# Side-chain swaps in a nanobody against an enterococcal tetraphosphatase

The target was bis(5'-nucleosyl)-tetraphosphatase (symmetrical) from Enterococcus.

Target sequence: MYKPVTPILTNDLVKDVQVYLGKEFKPVATHSEEVAECAAMLAVRFNANEEIARQAGLLHDISVIVPNKEKIQLAEQLGISICEEERQIPMLSHQKLSRYMAKELFQIADDSVLSAIECHTTLKGQASQMNHIIFLADKIKWDQGGEPPYLTELLAALDCSLEVASLVYIKYLLAHDILVVHPWLKEAQLVLTERLAYLE

Starting nanobody, numbered sequentially along the chain: QVQLQESGGGLVQPGGSLRLSCIASGRIFSNYEIGWFRQVPGKERTFVSGIEEITDSPYYVNSVKGRFTISRDRAKNTVYLQMNSLKPEDTAVYYCAAFRDGKPYGYWGQGTQVTVSS

This is the structural model for those sequences.
């Protein structure tokens, strides 16, 4: 039975995440710090809580230490609901597992942090401002080579709103490189499309 | 930008074997997994096997466990899928994909046909 190791917690979450991920997952720690800083900048820009954004960014990928072959079984043992799309591609369950680890291992009590982690990959239909901030920060600070192909359009859309920017990314994803359409992503697409149609 | 090229498909009899190769080129990020999906005409692509970038830990769907083996040669930026004990149900176009934990998308190769038939 797989069980994530318990982190050593201090007053320095950045260091705690670095130590927890260790040398083996250093690239993920670096990515998470970049997302945290981007999320903090978006939070300032959109008058949201900067500290909540940093914490969510730092912890959003913490479940990378769980091997993909163990993710679904672990989630079910923990009582975490798993959809068929996550069974097909177990790595999509990482956002739910990272929420659990943030809450239970890193002792995060703030529901705004936890909610943003839980849907940071897919968003969801009834997304908060902080949900959008973490979702977008993760897409702006992507960890692939080169510049994200959607970045120019996404950044221009941010001049309108977080919701417009999120829909730009979702439309790009659905038109190009989707592995599987997660039901939360589909709900987000539908809700944002309807909401934004009535604004124009 | 990661680009992927599959090779090694073909026609085999039931019980036969094939080895697929996926060569990745372009800029490589840490934490990219390379994996295999397959698609029967008229159906969605379904996951077959992946190999974790950092740990090289392989994983498989239940229908291929024990028959298929995924492996990586980091010096050649190549991932292999050794397919043994092939069945007619394994007939599909096999796609290599590069994807990352935390992303619902990836880069796709062009596909290679595998046909298992008498």
């Amino acid at each position: 039975m797989y069980k994530p190791v318990t982190p050593i917690l201090t007053n320095d979450l950045v260091k705690d995440v670095q130590v927890y991920l260790g040398k083996e997952f250093k690239p993920v720690a670096t990515h998470s710090e970049e997302v945290a800083e981007c999320a903090a900048m978006l939070a300032v820009r959109f008058n949201a809580n900067e500290e909540i954004a940093r914490q969510a960014g730092l912890l959003h990928d913490i479940s990378v230490i769980v091997p993909n072959k163990e993710k679904i079984q672990l989630a079910e043992q923990l009582g975490i609901s798993i959809c068929e799309e996550e069974r097909q591609i177990p790595m999509l369950s990482h956002q739910k597992l990272s929420r659990y680890m943030a809450k239970e291992l890193f002792q995060i009590a703030d529901d705004s942090v936890l909610s943003a982690i839980e849907c940071h990959t897919t968003l969801k239909g009834q997304a908060s401002q902080m949900n959008h901030i973490i979702f977008l920060a993760d897409k702006i600070k992507w960890d692939q080579g080169g510049e994200p192909p959607y970045l120019t359009e996404l950044l221009a859309a941010l001049d309108c709103s977080l919701e417009v920017a999120s829909l730009v990314y979702i439309k790009y994803l659905l038109a190009h490189d989707i592995l599987v359409v997660h039901p939360w992503l589909k709900e987000a697409q539908l809700v944002l499309t309807e909401r934004l149609a009535y604004l124009e | 930008q990661v680009q992927l090229q599959e090779s090694g498909g073909g026609l085999v009899q039931p019980g036969g074997s094939l080895r697929l190769s996926c060569i990745a080129s372009g800029r490589i990020f840490s934490n990219y997994e390379i994996g295999w999906f397959r698609q029967v005409p008229g159906k969605e692509r379904t996951f077959v096997s992946g190999i974790e970038e950092i740990t090289d830990s392989p994983y498989y769907v239940n229908s291929v466990k024990g028959r298929f083996t995924i492996s990586r040669d980091r010096a050649k930026n190549t991932v292999y899928l050794q397919m043994n004990s092939l069945k007619p149900e394994d007939t599909a176009v096999y796609y290599c994909a590069a994807f990352r934990d935390g992303k619902p998308y990836g880069y796709w190769g062009q596909g290679t046909q595998v046909t298992v038939s008498s």

Every structure, gain, loss and tie described here was estimated by computation, and none was measured.

## Round 1

Valine went in place of the binder's Arg100, a CDR3 residue that lay against target Asp143 and formed a salt bridge with it. The swap was predicted to weaken binding and was dropped. The variant had no reliable pose, perhaps because a branched hydrocarbon offered the acidic partner neither charge nor hydrogen bonds.

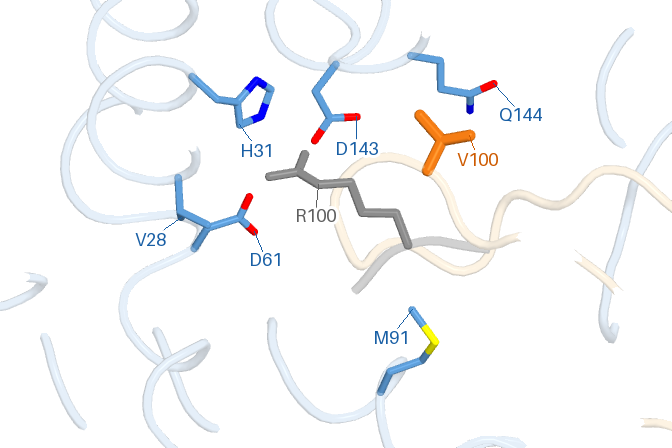
Valine (orange) in place of Arg100 (gray), laid onto the earlier pose, with target residues including Asp143 and Gln144 in blue. Only one of the repeated predictions is pictured each time, with dashes for its possible hydrogen bonds; the discussion ignores those that don't recur across predictions.

## Round 2

In CDR1, alanine was tried in place of Glu33, which hydrogen-bonded to target Asn68. The predicted effect was negative, so the starting design remained the template. The nanobody could no longer be placed with confidence, suggesting that this bond, which a methyl group cannot make, helped to position it.

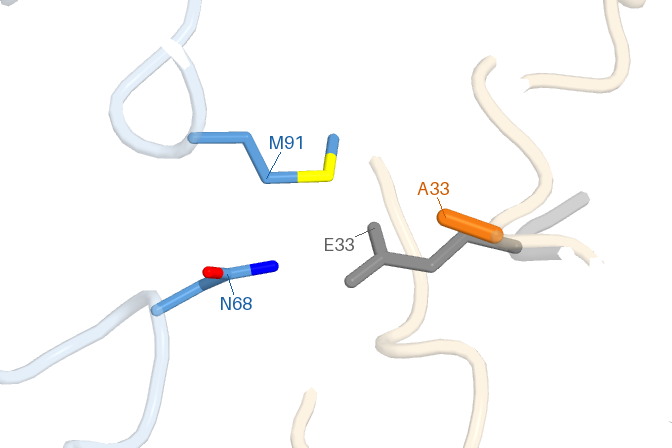
Alanine in place of Glu33, with target Asn68 and Met91.

## Round 3

Threonine was put in place of CDR3's Lys103. The lysine formed a salt bridge and a hydrogen bond with target Asp138, but also sat near the like charge of target Lys139.

The swap was predicted to be beneficial and entered the template. Thr103 made no lasting contact. Elsewhere, binder Glu33 gained packing on target Met91 and Gly102 lost its bond to Thr121, while Asp101 gave up a salt bridge with target Lys71 and came near Asp61. Relief of the repulsion between lysines may have helped, though these contacts did not fully explain the gain.

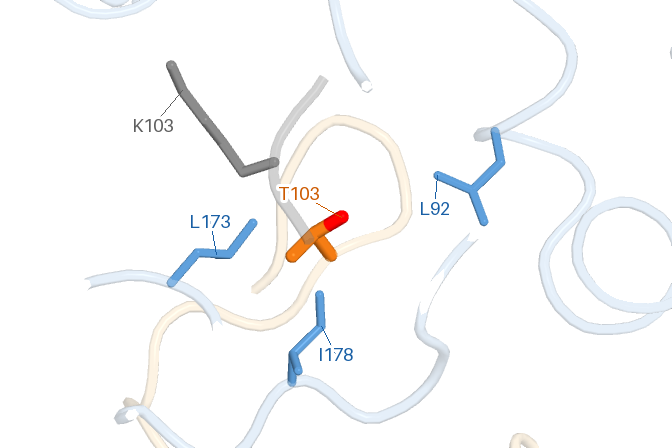
Threonine in place of Lys103, with target Leu92, Leu173 and Ile178.

## Round 4

Four swaps came together: lysine in place of Arg27 and phenylalanine in place of Tyr32 in CDR1, and asparagine in place of Asp101 and glycine in place of Pro104 in CDR3. On the target, Arg27 grazed Gly145 and Gly146, Tyr32 packed and hydrogen-bonded with Gln144, Asp101 lay near Asp61 and Asp138, and Pro104 rested on Ile178.

The set was predicted to be neutral and was not kept. Lys27 had no stable partner, Phe32 retained only the packing, and Asn101 and Gly104 merely brushed the target. Reduced repulsion may have offset the lost contacts.

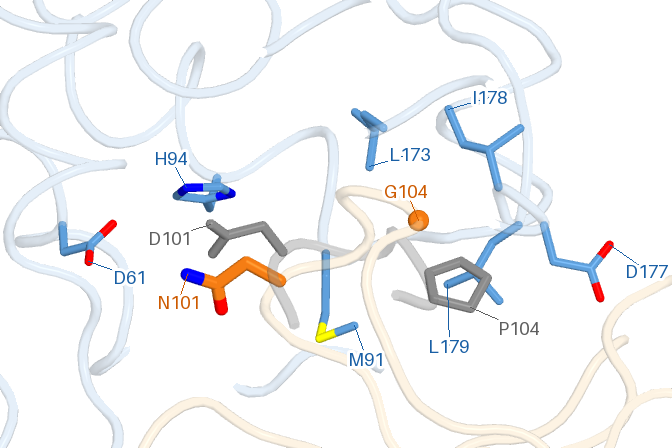
Asparagine in place of Asp101 and glycine in place of Pro104, with target residues including Asp61, Met91 and Ile178.

## Round 5

Phenylalanine went in place of CDR1's Asn31, which only skimmed target Gln144. The variant was less likely to bind, by the model, and was set aside. The ring found no steady partner, so it probably added exposed hydrophobic surface for no return.

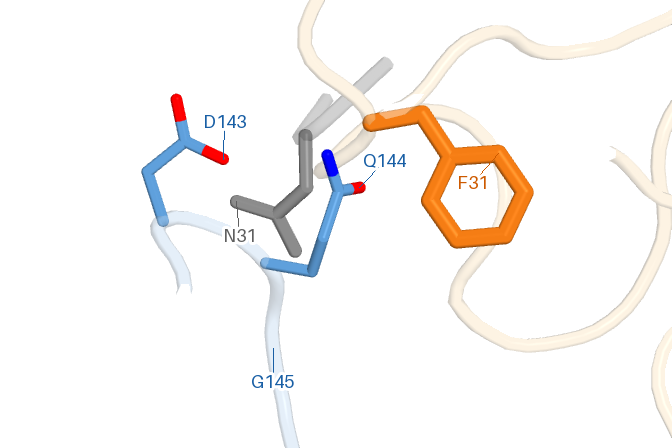
Phenylalanine in place of Asn31, with target Asp143, Gln144 and Gly145.

## Round 6

Proline was tried in place of Ile54, a CDR2 residue packed against target Glu24 and Phe25. This design was predicted to bind much more weakly, and the template stood. No dependable pose emerged. Proline likely gave up the isoleucine's hydrophobic reach and may also have distorted the loop.

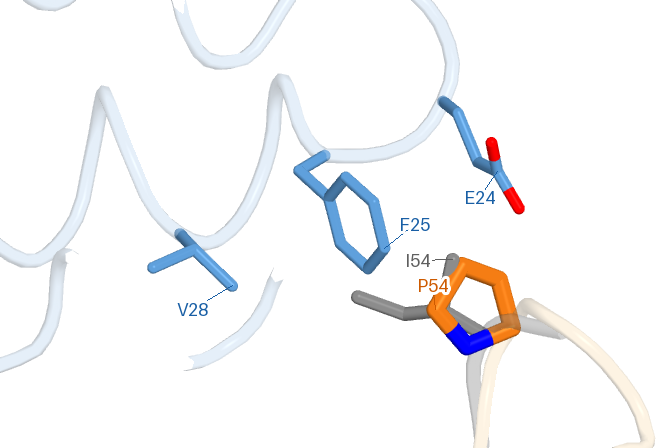
Proline in place of Ile54, with target Glu24, Phe25 and Val28.

## Round 7

The binder received valine in place of Asp101, whose negative charge lay close to target Asp61 and Asp138. The swap was predicted to be deleterious and was discarded. The pose became uncertain. Removing the like charge was apparently not enough, perhaps because valine was poorly suited to such polar surroundings.

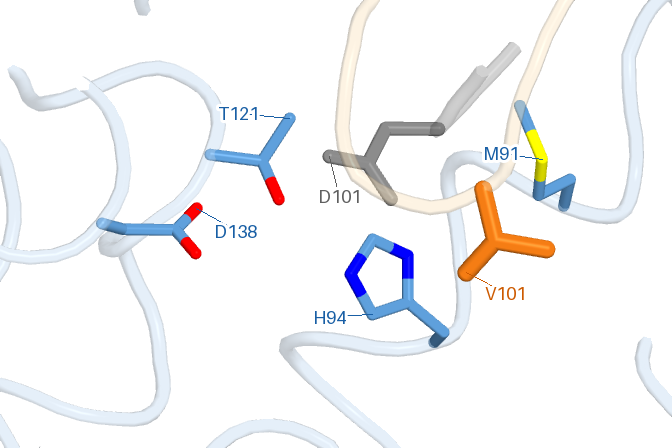
Valine in place of Asp101, with target Met91, His94, Thr121 and Asp138.

## Round 8

Arginine went in place of Asp101, again the binder residue beside target Asp61 and Asp138. The swap was predicted to strengthen binding greatly, and the variant became the template.

Arg101 formed salt bridges with target Asp61 and Asp143 and packed on Val28 and Val64, although binder Glu33 left Met91. The likely reason was that arginine turned repulsion into attraction while its long stem met nonpolar surface. Neither valine nor asparagine could have supplied that charge and reach.

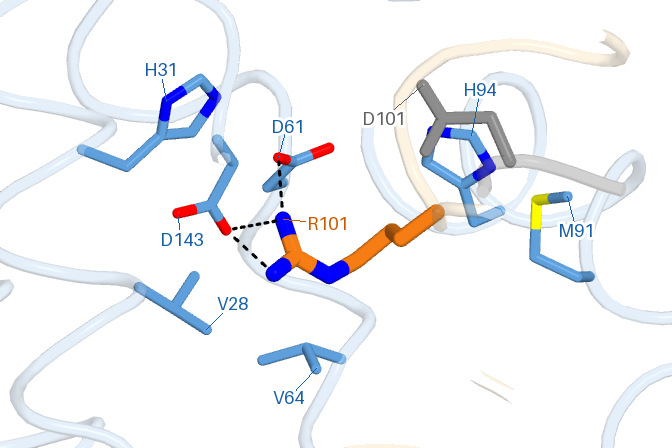
Arginine in place of Asp101, with target residues including Val28, Asp61, Val64 and Asp143.

## Round 9

Serine was put in place of the binder's Arg100, which packed on target Asp143 and Gln144 and formed a salt bridge with the former. The predicted effect was positive, and serine was carried forward.

Ser100 packed and hydrogen-bonded with Gln144, and binder Arg27 gained a bond to that residue's backbone. With Arg101 now pairing with Asp143, a second arginine may have been redundant. Serine, unlike the valine tried on the starting design, also kept a polar group here.

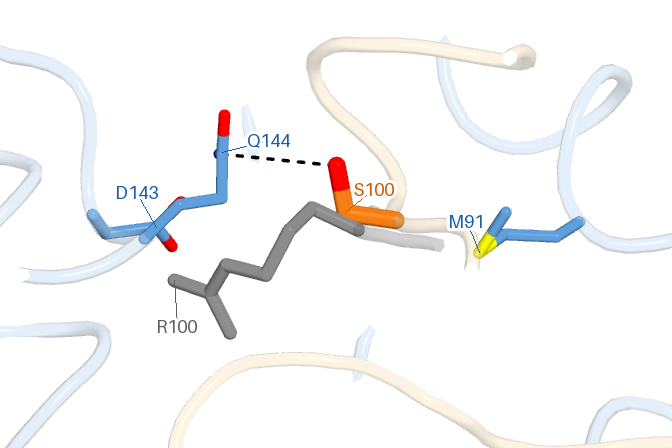
Serine in place of Arg100, with target Met91, Asp143 and Gln144.

## Round 10

In CDR2, lysine went in place of Pro58, which had only a glancing contact with target Lys69. The variant was predicted to bind more weakly and was not adopted. Lys58 was just as marginal. Binder Ser100 and Pro104 gained contacts with target Asp143 and Thr121, while Asn31 and Tyr105 lost packing on Gln144 and His176. The cause was unclear, though proline may have held the loop's shape.

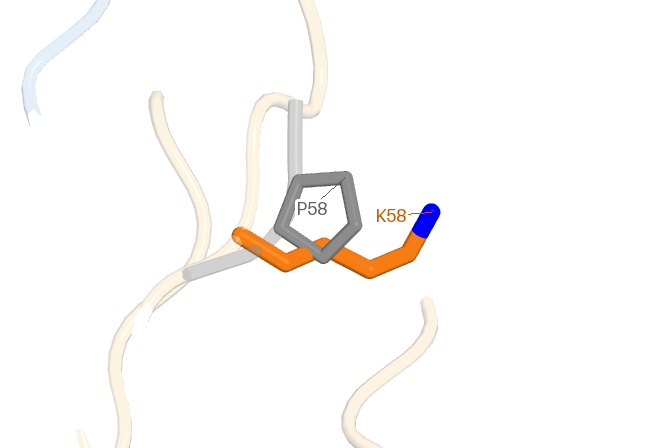
Lysine in place of Pro58, with no target residue near enough to be drawn.

## Round 11

This round combined threonine in place of Asn31, serine in place of Gly102, leucine in place of Pro104 and alanine in place of Gly106. On the target, Asn31 packed against Gln144, Gly102's backbone bonded to Lys139, and Gly106 grazed His176. Pro104 lay on Leu92 and Ile178 and paired its backbone with Leu179.

Together the swaps were predicted to strengthen binding, and all four joined the template. Ser102 kept the Lys139 bond, added hydrogen bonds to target His31, Asp138 and Asp143, and packed on Trp142. Leu104 kept the Leu179 pairing, packed on Thr121, Ile178 and Leu185, and bonded through its backbone to Tyr169. Ala106 paired backbones with Asp177 and rested on Leu179, whereas Thr31 hardly reached the target. CDR3 seemed to fit both polar and hydrophobic patches better, but no single swap could be credited.

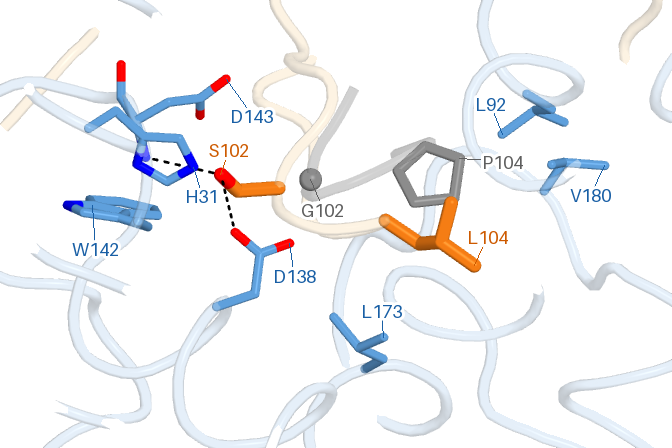
Leucine in place of Pro104 and serine in place of Gly102, with target residues including His31, Asp138, Trp142 and Leu173.

## Round 12

The binder received valine in place of Pro58, leucine in place of Ser100, serine in place of Thr103 and phenylalanine in place of Tyr105. Pro58 skimmed target Lys69, and Ser100 bonded to Asp143 and packed on Gln144. Thr103 packed on target Trp142 and bonded to Tyr169, while Tyr105 lay against Pro149, Tyr172, Leu173 and His176.

The combination was predicted to be deleterious, leaving the template unchanged. Val58 stayed peripheral, Leu100 packed on Trp142 and Gln144 without a hydrogen bond, Ser103 made only faint contact, and Phe105 kept just Leu173. Binder Tyr59 and Arg101 also lost hydrogen bonds. The combined loss of polar contacts and packing was the probable cause.

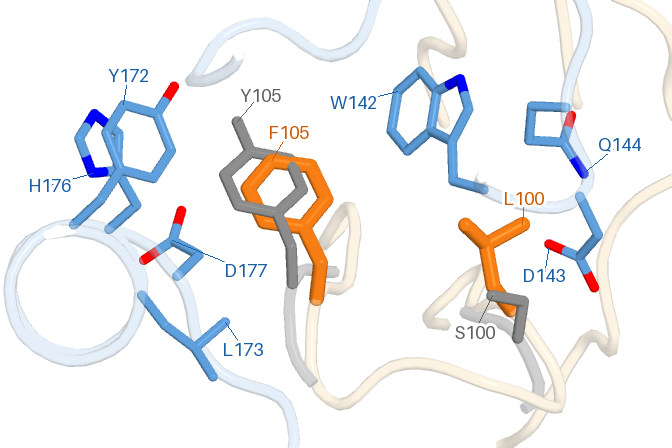
Phenylalanine in place of Tyr105 and leucine in place of Ser100, with target residues including Trp142, Gln144 and Leu173.

## Round 13

The swaps were leucine in place of Glu33, glycine in place of Tyr59, glycine in place of Ser100 and aspartate in place of Ala106. Glu33 and CDR2's Tyr59 both bonded to target Asn68, with the tyrosine also packing on Asn68, Lys69 and Pro90. Ser100 engaged target Asp143 and Gln144, and Ala106 met Asp177 and Leu179.

By the model, this variant was far less likely to bind, and it was abandoned. It had no trustworthy pose. Stripping out hydrogen-bonding groups and putting an acid near Asp177 could both have contributed, but the effects could not be separated.

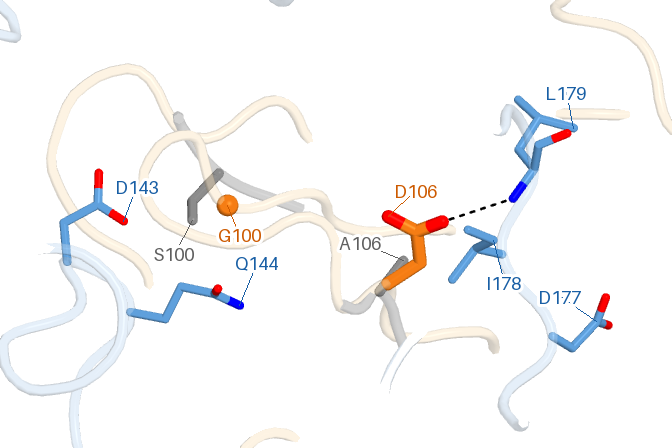
Aspartate in place of Ala106 and glycine in place of Ser100, with target residues including Asp143, Asp177 and Leu179.

## Round 14

Glycine went in place of the binder's Leu104, which packed on target Thr121, Ile178 and Leu185 and made backbone bonds to Tyr169 and Leu179. The predicted effect was strongly negative, so leucine stayed.

Gly104 only brushed Leu173, Ile178 and Leu179, and binder Phe47 and Ser102 lost some packing. Glycine probably left a hydrophobic pocket empty and loosened the loop. It had been tolerated in round 4, but there it came with other swaps and replaced a proline that made fewer contacts.

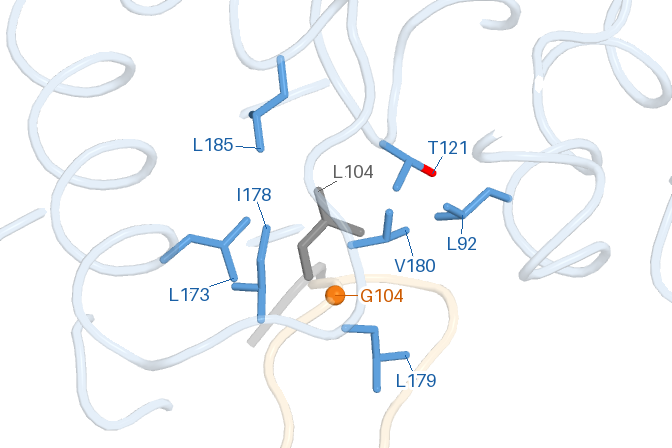
Glycine in place of Leu104, with target residues including Thr121, Ile178, Leu179 and Leu185.

## Round 15

Asparagine was tried in place of CDR2's Ser57, which lightly touched target Pro67 and Lys69. The swap was predicted to be neutral and was not retained. Asn57 grazed only Pro67. Binder Ser102 gained a backbone bond to target Asp143, while Arg101 lost its salt bridge there. Exchanging small polar residues at the rim seemed to matter little.

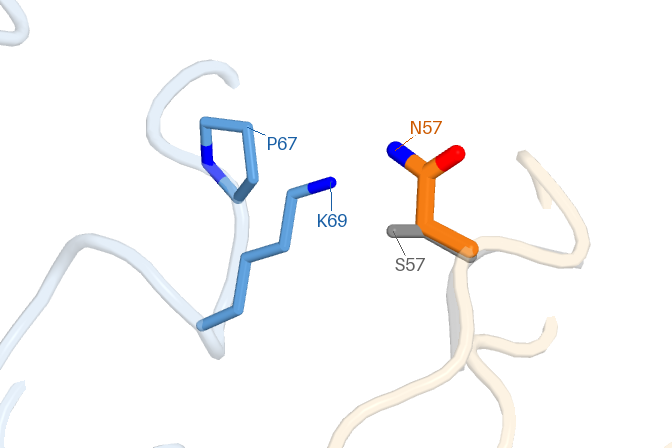
Asparagine in place of Ser57, with target Pro67 and Lys69.

## What the predictions favored

The best design was the template from round 11, which differed from the start by Thr31, Ser100, Arg101, Ser102, Thr103, Leu104 and Ala106. It had a confidently modelled interface and was predicted to bind far more tightly than the starting nanobody.

Final sequence: QVQLQESGGGLVQPGGSLRLSCIASGRIFSTYEIGWFRQVPGKERTFVSGIEEITDSPYYVNSVKGRFTISRDRAKNTVYLQMNSLKPEDTAVYYCAAFSRSTLYAYWGQGTQVTVSS

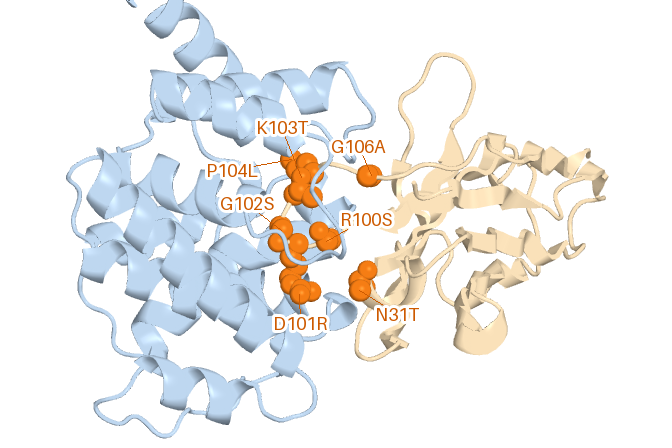
The final complex, with the target in pale blue, the binder in pale orange and the changed side chains as orange spheres.

CDR3 carried much of the interface. The predictions favored a long, positive side chain at binder position 101, facing target Asp61 and Asp143, and a hydrophobic one at 104, against Ile178 and Leu185. Around these they favored small hydroxyl-bearing residues at 100, 102 and 103. Tyr105 and Ala106 lay along the target's stretch from Tyr172 to Leu179, although they, like Ser102, were never tested singly.

Outside CDR3, the models favored keeping binder Glu33 and Tyr59 bonded to target Asn68, and Ile54 against Phe25. Framework residues Phe37, Phe47 and Trp108 added packing around target Ile89 and Leu179. The predictions argued against an acid at binder position 101, valine at 100 or 101, lysine at 58 or 103, an aromatic ring at 31, proline at 54 and glycine in place of Leu104.